# Designing an antibody Fv against an ester cyclase

The starting design is an antibody Fv that sits across helix, strand and loop residues of its target, an ester cyclase from the Terrabacteria group. None of these binders has been made or assayed, so every structure and outcome is computed rather than measured.

Target sequence: MATDYAAIFQRAIDEAFSRGDLKAVDTYFMPNFIEHEPGPGQGKGREGVKIIITAIRTAFPDLRVTVRDSGVSGDKLWARVEFSGTNTGEMMGKPPTGKRATFEALDCVRFEGDKLAEHWGAIDMFGLLIQLGHIPAPAPPVPIQ

Starting design: VH: EVQLVESGGGLVQPGGSLRLSCAASGFTFDINLMHWVRQAPGKGLEWVGWINPYNGATDYADSVKGRFTISADTSKNTAYLQMNSLRAEDTAVYYCARQGMILDYWGQGTLVTVSS VL: DIQMTQSPSSLSASVGDRVTITCRASQDISDDLAWYQQKPGKAPKLLIYSASTLESGVPSRFSGSGSGTDFTLTISSLQPEDFATYYCQQYDSPRLTFGQGTKVEIK

Folding the sequences together gives this model.
Amino acid sequence: MATDYAAIFQRAIDEAFSRGDLKAVDTYFMPNFIEHEPGPGQGKGREGVKIIITAIRTAFPDLRVTVRDSGVSGDKLWARVEFSGTNTGEMMGKPPTGKRATFEALDCVRFEGDKLAEHWGAIDMFGLLIQLGHIPAPAPPVPIQ
Amino acid sequence: EVQLVESGGGLVQPGGSLRLSCAASGFTFDINLMHWVRQAPGKGLEWVGWINPYNGATDYADSVKGRFTISADTSKNTAYLQMNSLRAEDTAVYYCARQGMILDYWGQGTLVTVSS
Amino acid sequence: DIQMTQSPSSLSASVGDRVTITCRASQDISDDLAWYQQKPGKAPKLLIYSASTLESGVPSRFSGSGSGTDFTLTISSLQPEDFATYYCQQYDSPRLTFGQGTKVEIK
Repeated sequence: MATDYAAIFQRAIDEAFSRGDLKAVDTYFMPNFIEHEPGPGQGKGREGVKIIITAIRTAFPDLRVTVRDSGVSGDKLWARVEFSGTNTGEMMGKPPTGKRATFEALDCVRFEGDKLAEHWGAIDMFGLLIQLGHIPAPAPPVPIQ
Repeated sequence: EVQLVESGGGLVQPGGSLRLSCAASGFTFDINLMHWVRQAPGKGLEWVGWINPYNGATDYADSVKGRFTISADTSKNTAYLQMNSLRAEDTAVYYCARQGMILDYWGQGTLVTVSS
Repeated sequence: DIQMTQSPSSLSASVGDRVTITCRASQDISDDLAWYQQKPGKAPKLLIYSASTLESGVPSRFSGSGSGTDFTLTISSLQPEDFATYYCQQYDSPRLTFGQGTKVEIK
């Protein structure tokens, strides 16, 4: 039974991302972890996960990550995940804005036993950049008349 | 283990200055927001300000803005609170705290007394 | 800034009593609320975050509830070590604010 994938995922996210305790990556992730959506300079394996957490927390040192919903199919967990924090550091070459942002990702994680082995995902980067004021909100696709 | 140790408290005259230090260990210092929180004798907790140790960005409570400056030295894993133009109402125990989930680790506090 | 109002400011209770402390925010803060316990001469200790999630190592007799503007800390069966001052604190804004505190005293 894949009873606690959601519980394991929630603990891994809390410890590694929300608390910034990078040693939790060694606890919850396979050494040869596979990332299909690598961030800039992420590199391979679970060491790459530490690089991405560091980058996100550089931009949002008050980062909070919350699993809002999830489902299990076979050896995979599918989750809707919410990120929030205040942009007080550099993000992807852009200067800090001082603005608070809340944005979501959809994640799929394959487990091997009780460890995270492989990840696919999509993050609402467009919504984030709008909230930070880096790009304007898009016009509606048809005239509002 | 996460540790935060404040130092630099003492007795100072009104209008004087004092610099507090918060030495941190056991976590990655520059990816956690650092806060100063104070507590006047017999009173509640009052947020003073925060610093992003990576880039030095700060924000302050209105009661201290313009008089207090938070800084950090990531090579020493240390945050600082420079207090200028001190007033009697600044008398308090000053705590530093790291922001993980929220303020999950606090130092022991250091007492600042502003008295003539 | 977001104002946090605790009630009561103090209460007297006996070991074994159920204790309830409330906290009201001046605007909707979703579930971005923490509770702290502070004993005399000590730093505050985080008890609850996200309104209802217990910090690791906190006894299960502590519970939190609420969302939006109204929040409650409950101690189901008060123990001798629970006589302390309790603070709520919002973090919906990075400009943190605390309630004024609730002192729980022995009757």

Binder residues are marked VH or VL and numbered sequentially along each chain. VH Ile31 rests against target Thr54 and Arg57, VH Leu33 covers target Pro61, and VH Trp50, Asn52 and Asn55 gather around target Thr88. Salt bridges join VH Asp104 and VL Glu55 to target Arg19, VL Asp31 and Asp32 to target Arg64, and VH Arg98 to target Asp21. This design is the current lead until another improves on it.

1. Q: True or false: leucine in place of VL Pro94 changes predicted binding very little.
A: False; predicted binding improves greatly. In CDR-L3, proline lies against target Thr86, while leucine reaches both Thr86 and Asp62. Elsewhere, the backbones of VH Gly100 and Met101 gain hydrogen bonds to target Arg57 and Ser18, respectively, although some VH packing against target Asp14, Pro61 and Asp62 is lost. The longer, more flexible side chain may fill this spot better and let CDR-H3 settle. This design becomes the current lead.

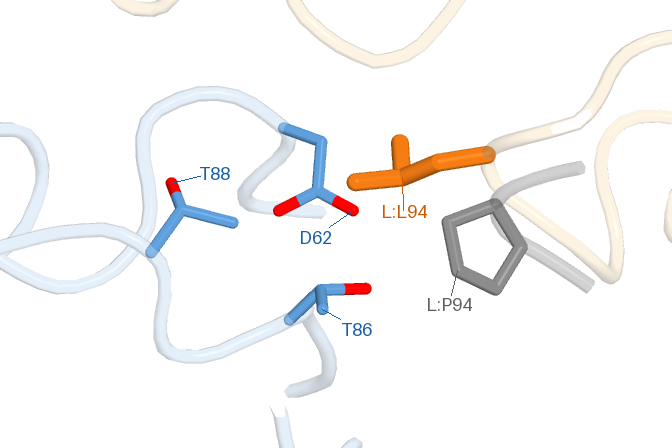
Leucine (orange) in place of VL Pro94 (gray), with target Asp62, Thr86 and Thr88 in blue. Only one of the repeated predictions is pictured each time, with dashes for its possible hydrogen bonds; the discussion ignores those that don't recur across predictions.

2. Q: Does the design with aspartate in place of VH Leu33 outperform the current lead at binding?
A: No, it is predicted to underperform by a wide margin. This CDR-H1 leucine lies against the nonpolar ring of target Pro61. With aspartate, the Fv cannot be placed reliably, so its new contacts are unknown. A likely cost is trading a hydrophobic contact for a charge that would have to shed water without a partner. Leucine stays.

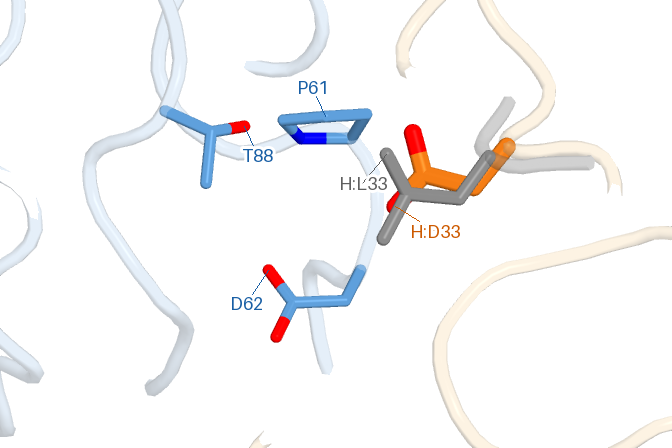
Aspartate in place of VH Leu33, laid onto the earlier design's pose, with target Pro61, Asp62 and Thr88.

3. Q: With aspartate in place of VH Gly100, does the Fv bind more tightly than the current lead?
A: No, far less tightly, according to the prediction. The glycine, in CDR-H3, hydrogen-bonds through its backbone to target Arg57. An acid might seem suited to that neighbor, yet no dependable binding arrangement emerges. The carboxylate may be too bulky or too hard to bury where the loop approaches the target so closely. The mutation is dropped.

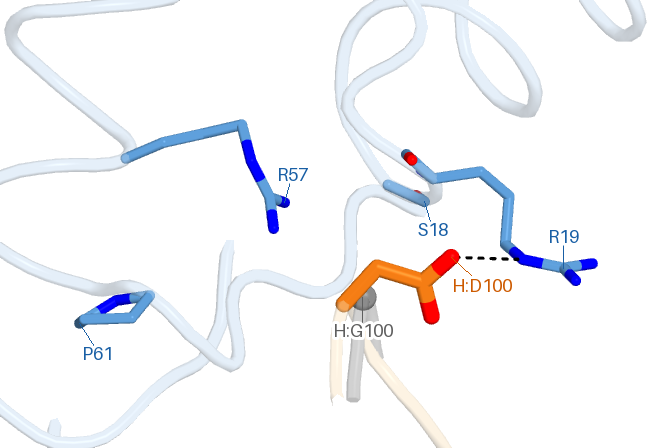
Aspartate in place of VH Gly100, with target Ser18, Arg19, Arg57 and Pro61.

4. Q: Would you expect serine in place of VH Ile31 to make the Fv bind less or more avidly?
A: Much less avidly, as computed. Isoleucine in CDR-H1 nestles against target Leu22, Thr54 and Arg57, and its backbone hydrogen-bonds to Arg57. How the serine design sits is uncertain. Serine could offer the same backbone bond, so the missing nonpolar bulk is the likelier problem. Isoleucine is kept.

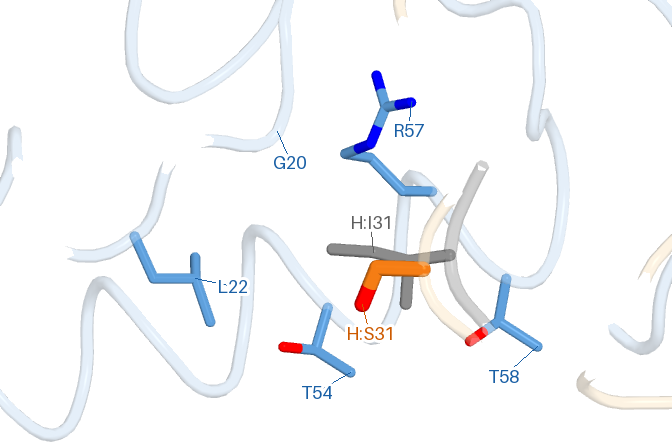
Serine in place of VH Ile31, with target Gly20, Leu22, Thr54, Arg57 and Thr58.

5. Q: Could threonine in place of VH Asn32 give the binder a tighter hold?
A: No, the modelled hold is looser. This CDR-H1 asparagine hydrogen-bonds to target Arg57, which threonine only grazes. The backbone bonds gained in design 1 disappear, and VH Arg98 loses its salt bridge and sits near the like charge of target Arg19. Some packing returns at target Pro61 and Asp62. Threonine probably lacks the reach of the amide, whose bond may also steady CDR-H3 against the target. Asparagine remains.

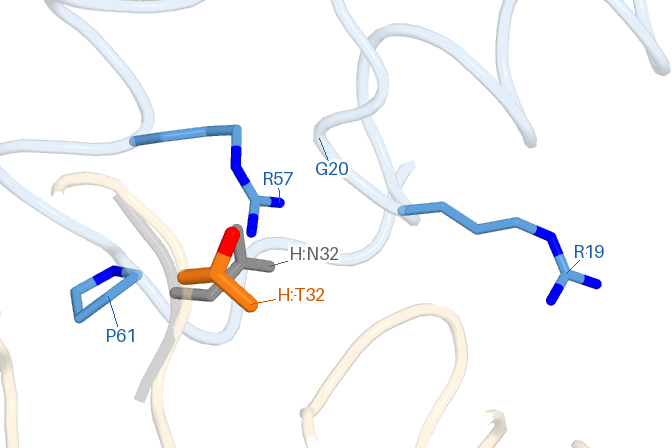
Threonine in place of VH Asn32, with target Arg19, Gly20, Arg57 and Pro61.

6. Q: Does arginine in place of VH Gln99 leave binding unchanged?
A: No, predicted binding goes down sharply. The CDR-H3 glutamine only brushes target Arg57, Pro61 and Asp62, and the arginine design yields no trustworthy placement, so contacts explain little. Perhaps a longer, positive side chain crowds the interface or repels target Arg57. The current lead stands.

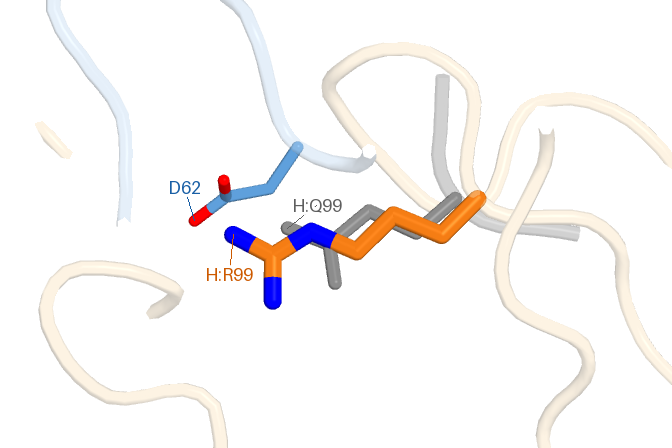
Arginine in place of VH Gln99, with target Asp62.

7. Q: True or false: compared with the current lead, asparagine in place of VH Tyr54 makes little difference to binding.
A: False; computed binding improves. Tyrosine in CDR-H2 leans on target Thr58, whereas asparagine hardly reaches it. Reduced contact does not explain a gain, though a small polar group may be easier to accommodate here than an aromatic ring. The mutation joins VL Leu94 in the current lead.

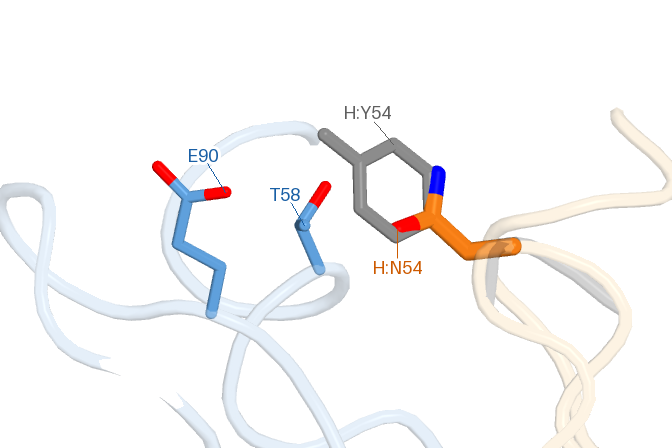
Asparagine in place of VH Tyr54, with target Thr58 and Glu90.

8. Q: Does the design with phenylalanine in place of VL Tyr49 outperform the current lead?
A: No, they are predicted to perform alike. This framework tyrosine hydrogen-bonds to target Arg19 in the starting design, but in the current lead it merely skims Arg19 and Asp14, as does phenylalanine. Its hydroxyl therefore seems to add little. The mutation is not carried forward.

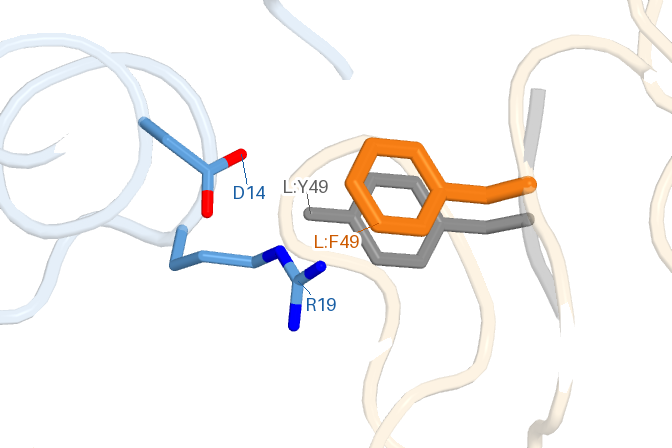
Phenylalanine in place of VL Tyr49, with target Asp14 and Arg19.

9. Q: Does glycine in place of VL Asp92 make the Fv bind more tightly?
A: No, it is expected to bind about as tightly. In the current lead, this CDR-L3 aspartate makes only marginal contact with target Arg100, and glycine does the same. Opposite charges can be neighbors without forming a salt bridge, which may be why the acid is dispensable. Aspartate stays.

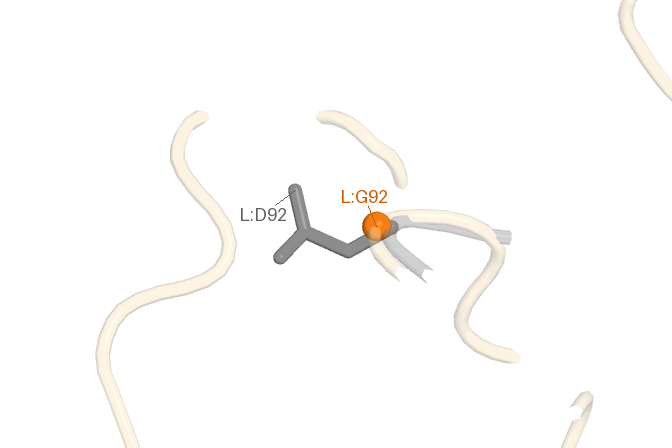
Glycine in place of VL Asp92, with no target residue near enough to draw.

10. Q: Can you tell whether the design with aspartate in place of VH Arg98 binds less or more avidly?
A: Far less avidly, by prediction. Arginine at the base of CDR-H3 forms a salt bridge with target Asp21. The aspartate design has no clear docking position, but reversing the charge plausibly turns attraction into repulsion, and the shorter side chain may also support the loop poorly. Arginine is retained.

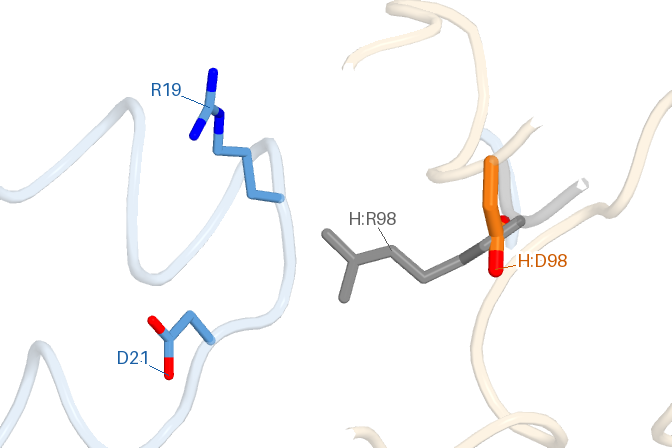
Aspartate in place of VH Arg98, with target Arg19 and Asp21.

11. Q: Could alanine in place of VH Gly100 tighten the hold on the target?
A: Yes, the predicted hold is tighter. Glycine's backbone bond to target Arg57 gives way to alanine packing against target Arg19. VL Asp92 regains a backbone hydrogen bond to target Arg100, while VH Arg98 loses its bridge to target Asp21, so that bridge appears not to be essential. Read alongside design 3, this suggests that the spot suits a methyl group but not a larger, charged one. Alanine enters the current lead.

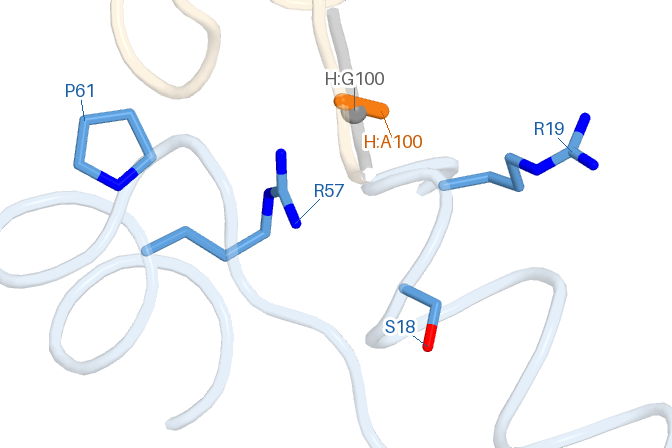
Alanine in place of VH Gly100, with target Ser18, Arg19, Arg57 and Pro61.

12. Q: Does methionine in place of VL Asp92 leave binding unchanged?
A: Yes, modelled binding is essentially unchanged. Both residues hydrogen-bond to target Arg100 through the backbone, and added packing between VH Gln99 and target Asp62 brings no evident benefit. With glycine also tolerated earlier, the side chain here seems to matter little. The current lead keeps aspartate.

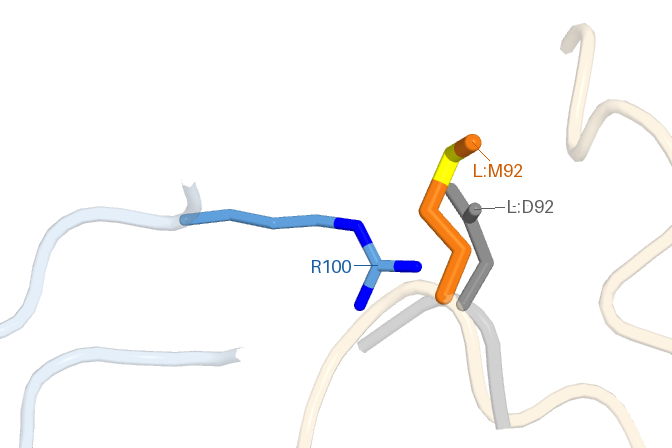
Methionine in place of VL Asp92, with target Arg100.

13. Q: True or false: glutamate in place of VL Asp31 changes binding very little.
A: True, as computed. The CDR-L1 aspartate forms a salt bridge with target Arg64; the longer glutamate gives that up and just grazes target Arg68. Neighboring VL Asp32 still pairs with target Arg64, which may cushion the loss. The mutation is set aside.

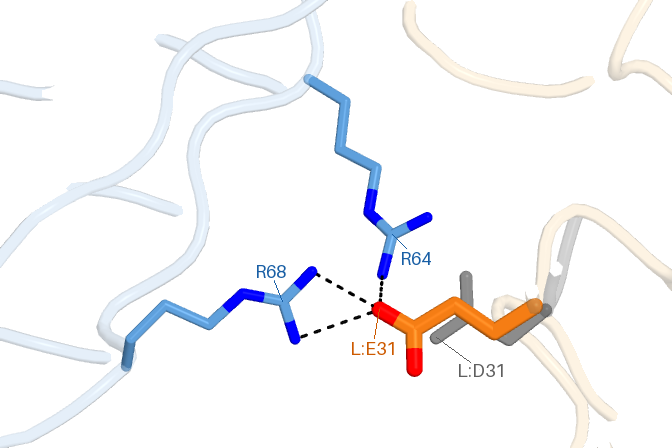
Glutamate in place of VL Asp31, with target Arg64 and Arg68.

14. Q: Does the design with aspartate in place of VL Ser50 outperform the current lead at binding?
A: No, their predicted performance is similar. Serine in CDR-L2 hydrogen-bonds to target Arg64, while aspartate presses against it and forms a salt bridge. That arginine already has acidic partners, so the cost of desolvating another and placing it near them may cancel the attraction. Serine stays.

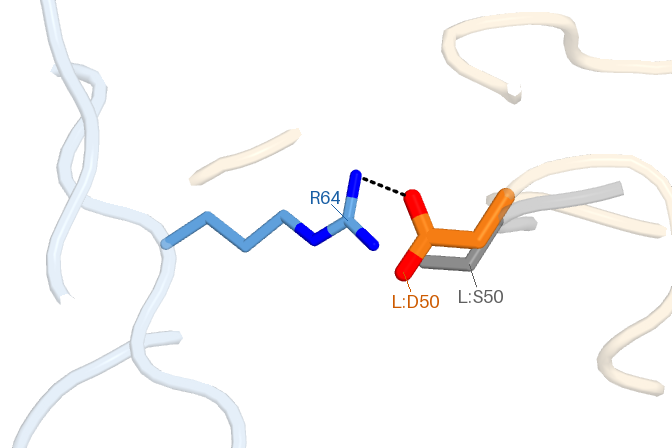
Aspartate in place of VL Ser50, with target Arg64.

The best design overall is design 11, which carries leucine in place of VL Pro94, asparagine in place of VH Tyr54 and alanine in place of VH Gly100. It is predicted to bind far better than the starting design, and its interface is modelled with confidence.

Final design: VH: EVQLVESGGGLVQPGGSLRLSCAASGFTFDINLMHWVRQAPGKGLEWVGWINPNNGATDYADSVKGRFTISADTSKNTAYLQMNSLRAEDTAVYYCARQAMILDYWGQGTLVTVSS VL: DIQMTQSPSSLSASVGDRVTITCRASQDISDDLAWYQQKPGKAPKLLIYSASTLESGVPSRFSGSGSGTDFTLTISSLQPEDFATYYCQQYDSLRLTFGQGTKVEIK

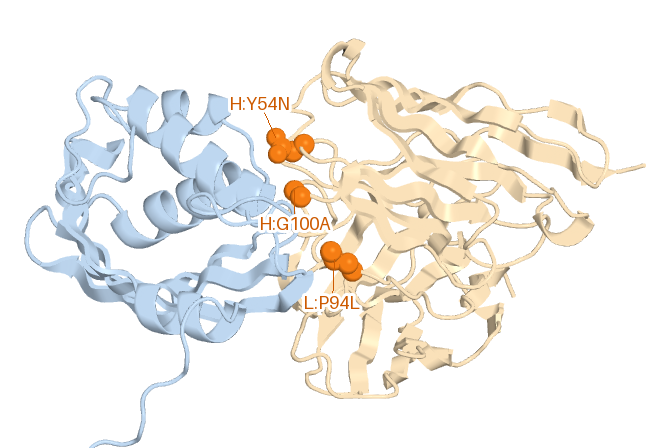
The whole final complex, with the target pale blue, the binder pale orange and the side chains that differ from the start as orange spheres.

Against this target, the predictions favor well-fitted nonpolar side chains: isoleucine at VH 31 against target Arg57, leucine at VH 33 on target Pro61, a small alanine at VH 100 against target Arg19, and leucine at VL 94 across target Asp62 and Thr86. Among polar residues, they favor asparagine at VH 32 to bond with target Arg57, asparagine over tyrosine at VH 54, and arginine at VH 98, which ends up bonding to the backbone of target Arg19.

The modelled interface also keeps VH Trp50, Asn52 and Asn55 around target Thr88, VH Met101 on target Ser18 and Arg64, VH Asp104 and VL Glu55 paired with target Arg19, and VL Asp32 paired with target Arg64 and Arg100, although no mutation tests these binder residues. VL 31, 49, 50 and 92 tolerate the replacements tried.

The predictions argue against aspartate at VH 33, 98 or 100, serine at VH 31, threonine at VH 32 and arginine at VH 99. Although the site is rich in arginine, they favor keeping its existing acidic partners and refining the fit over adding more negative charge.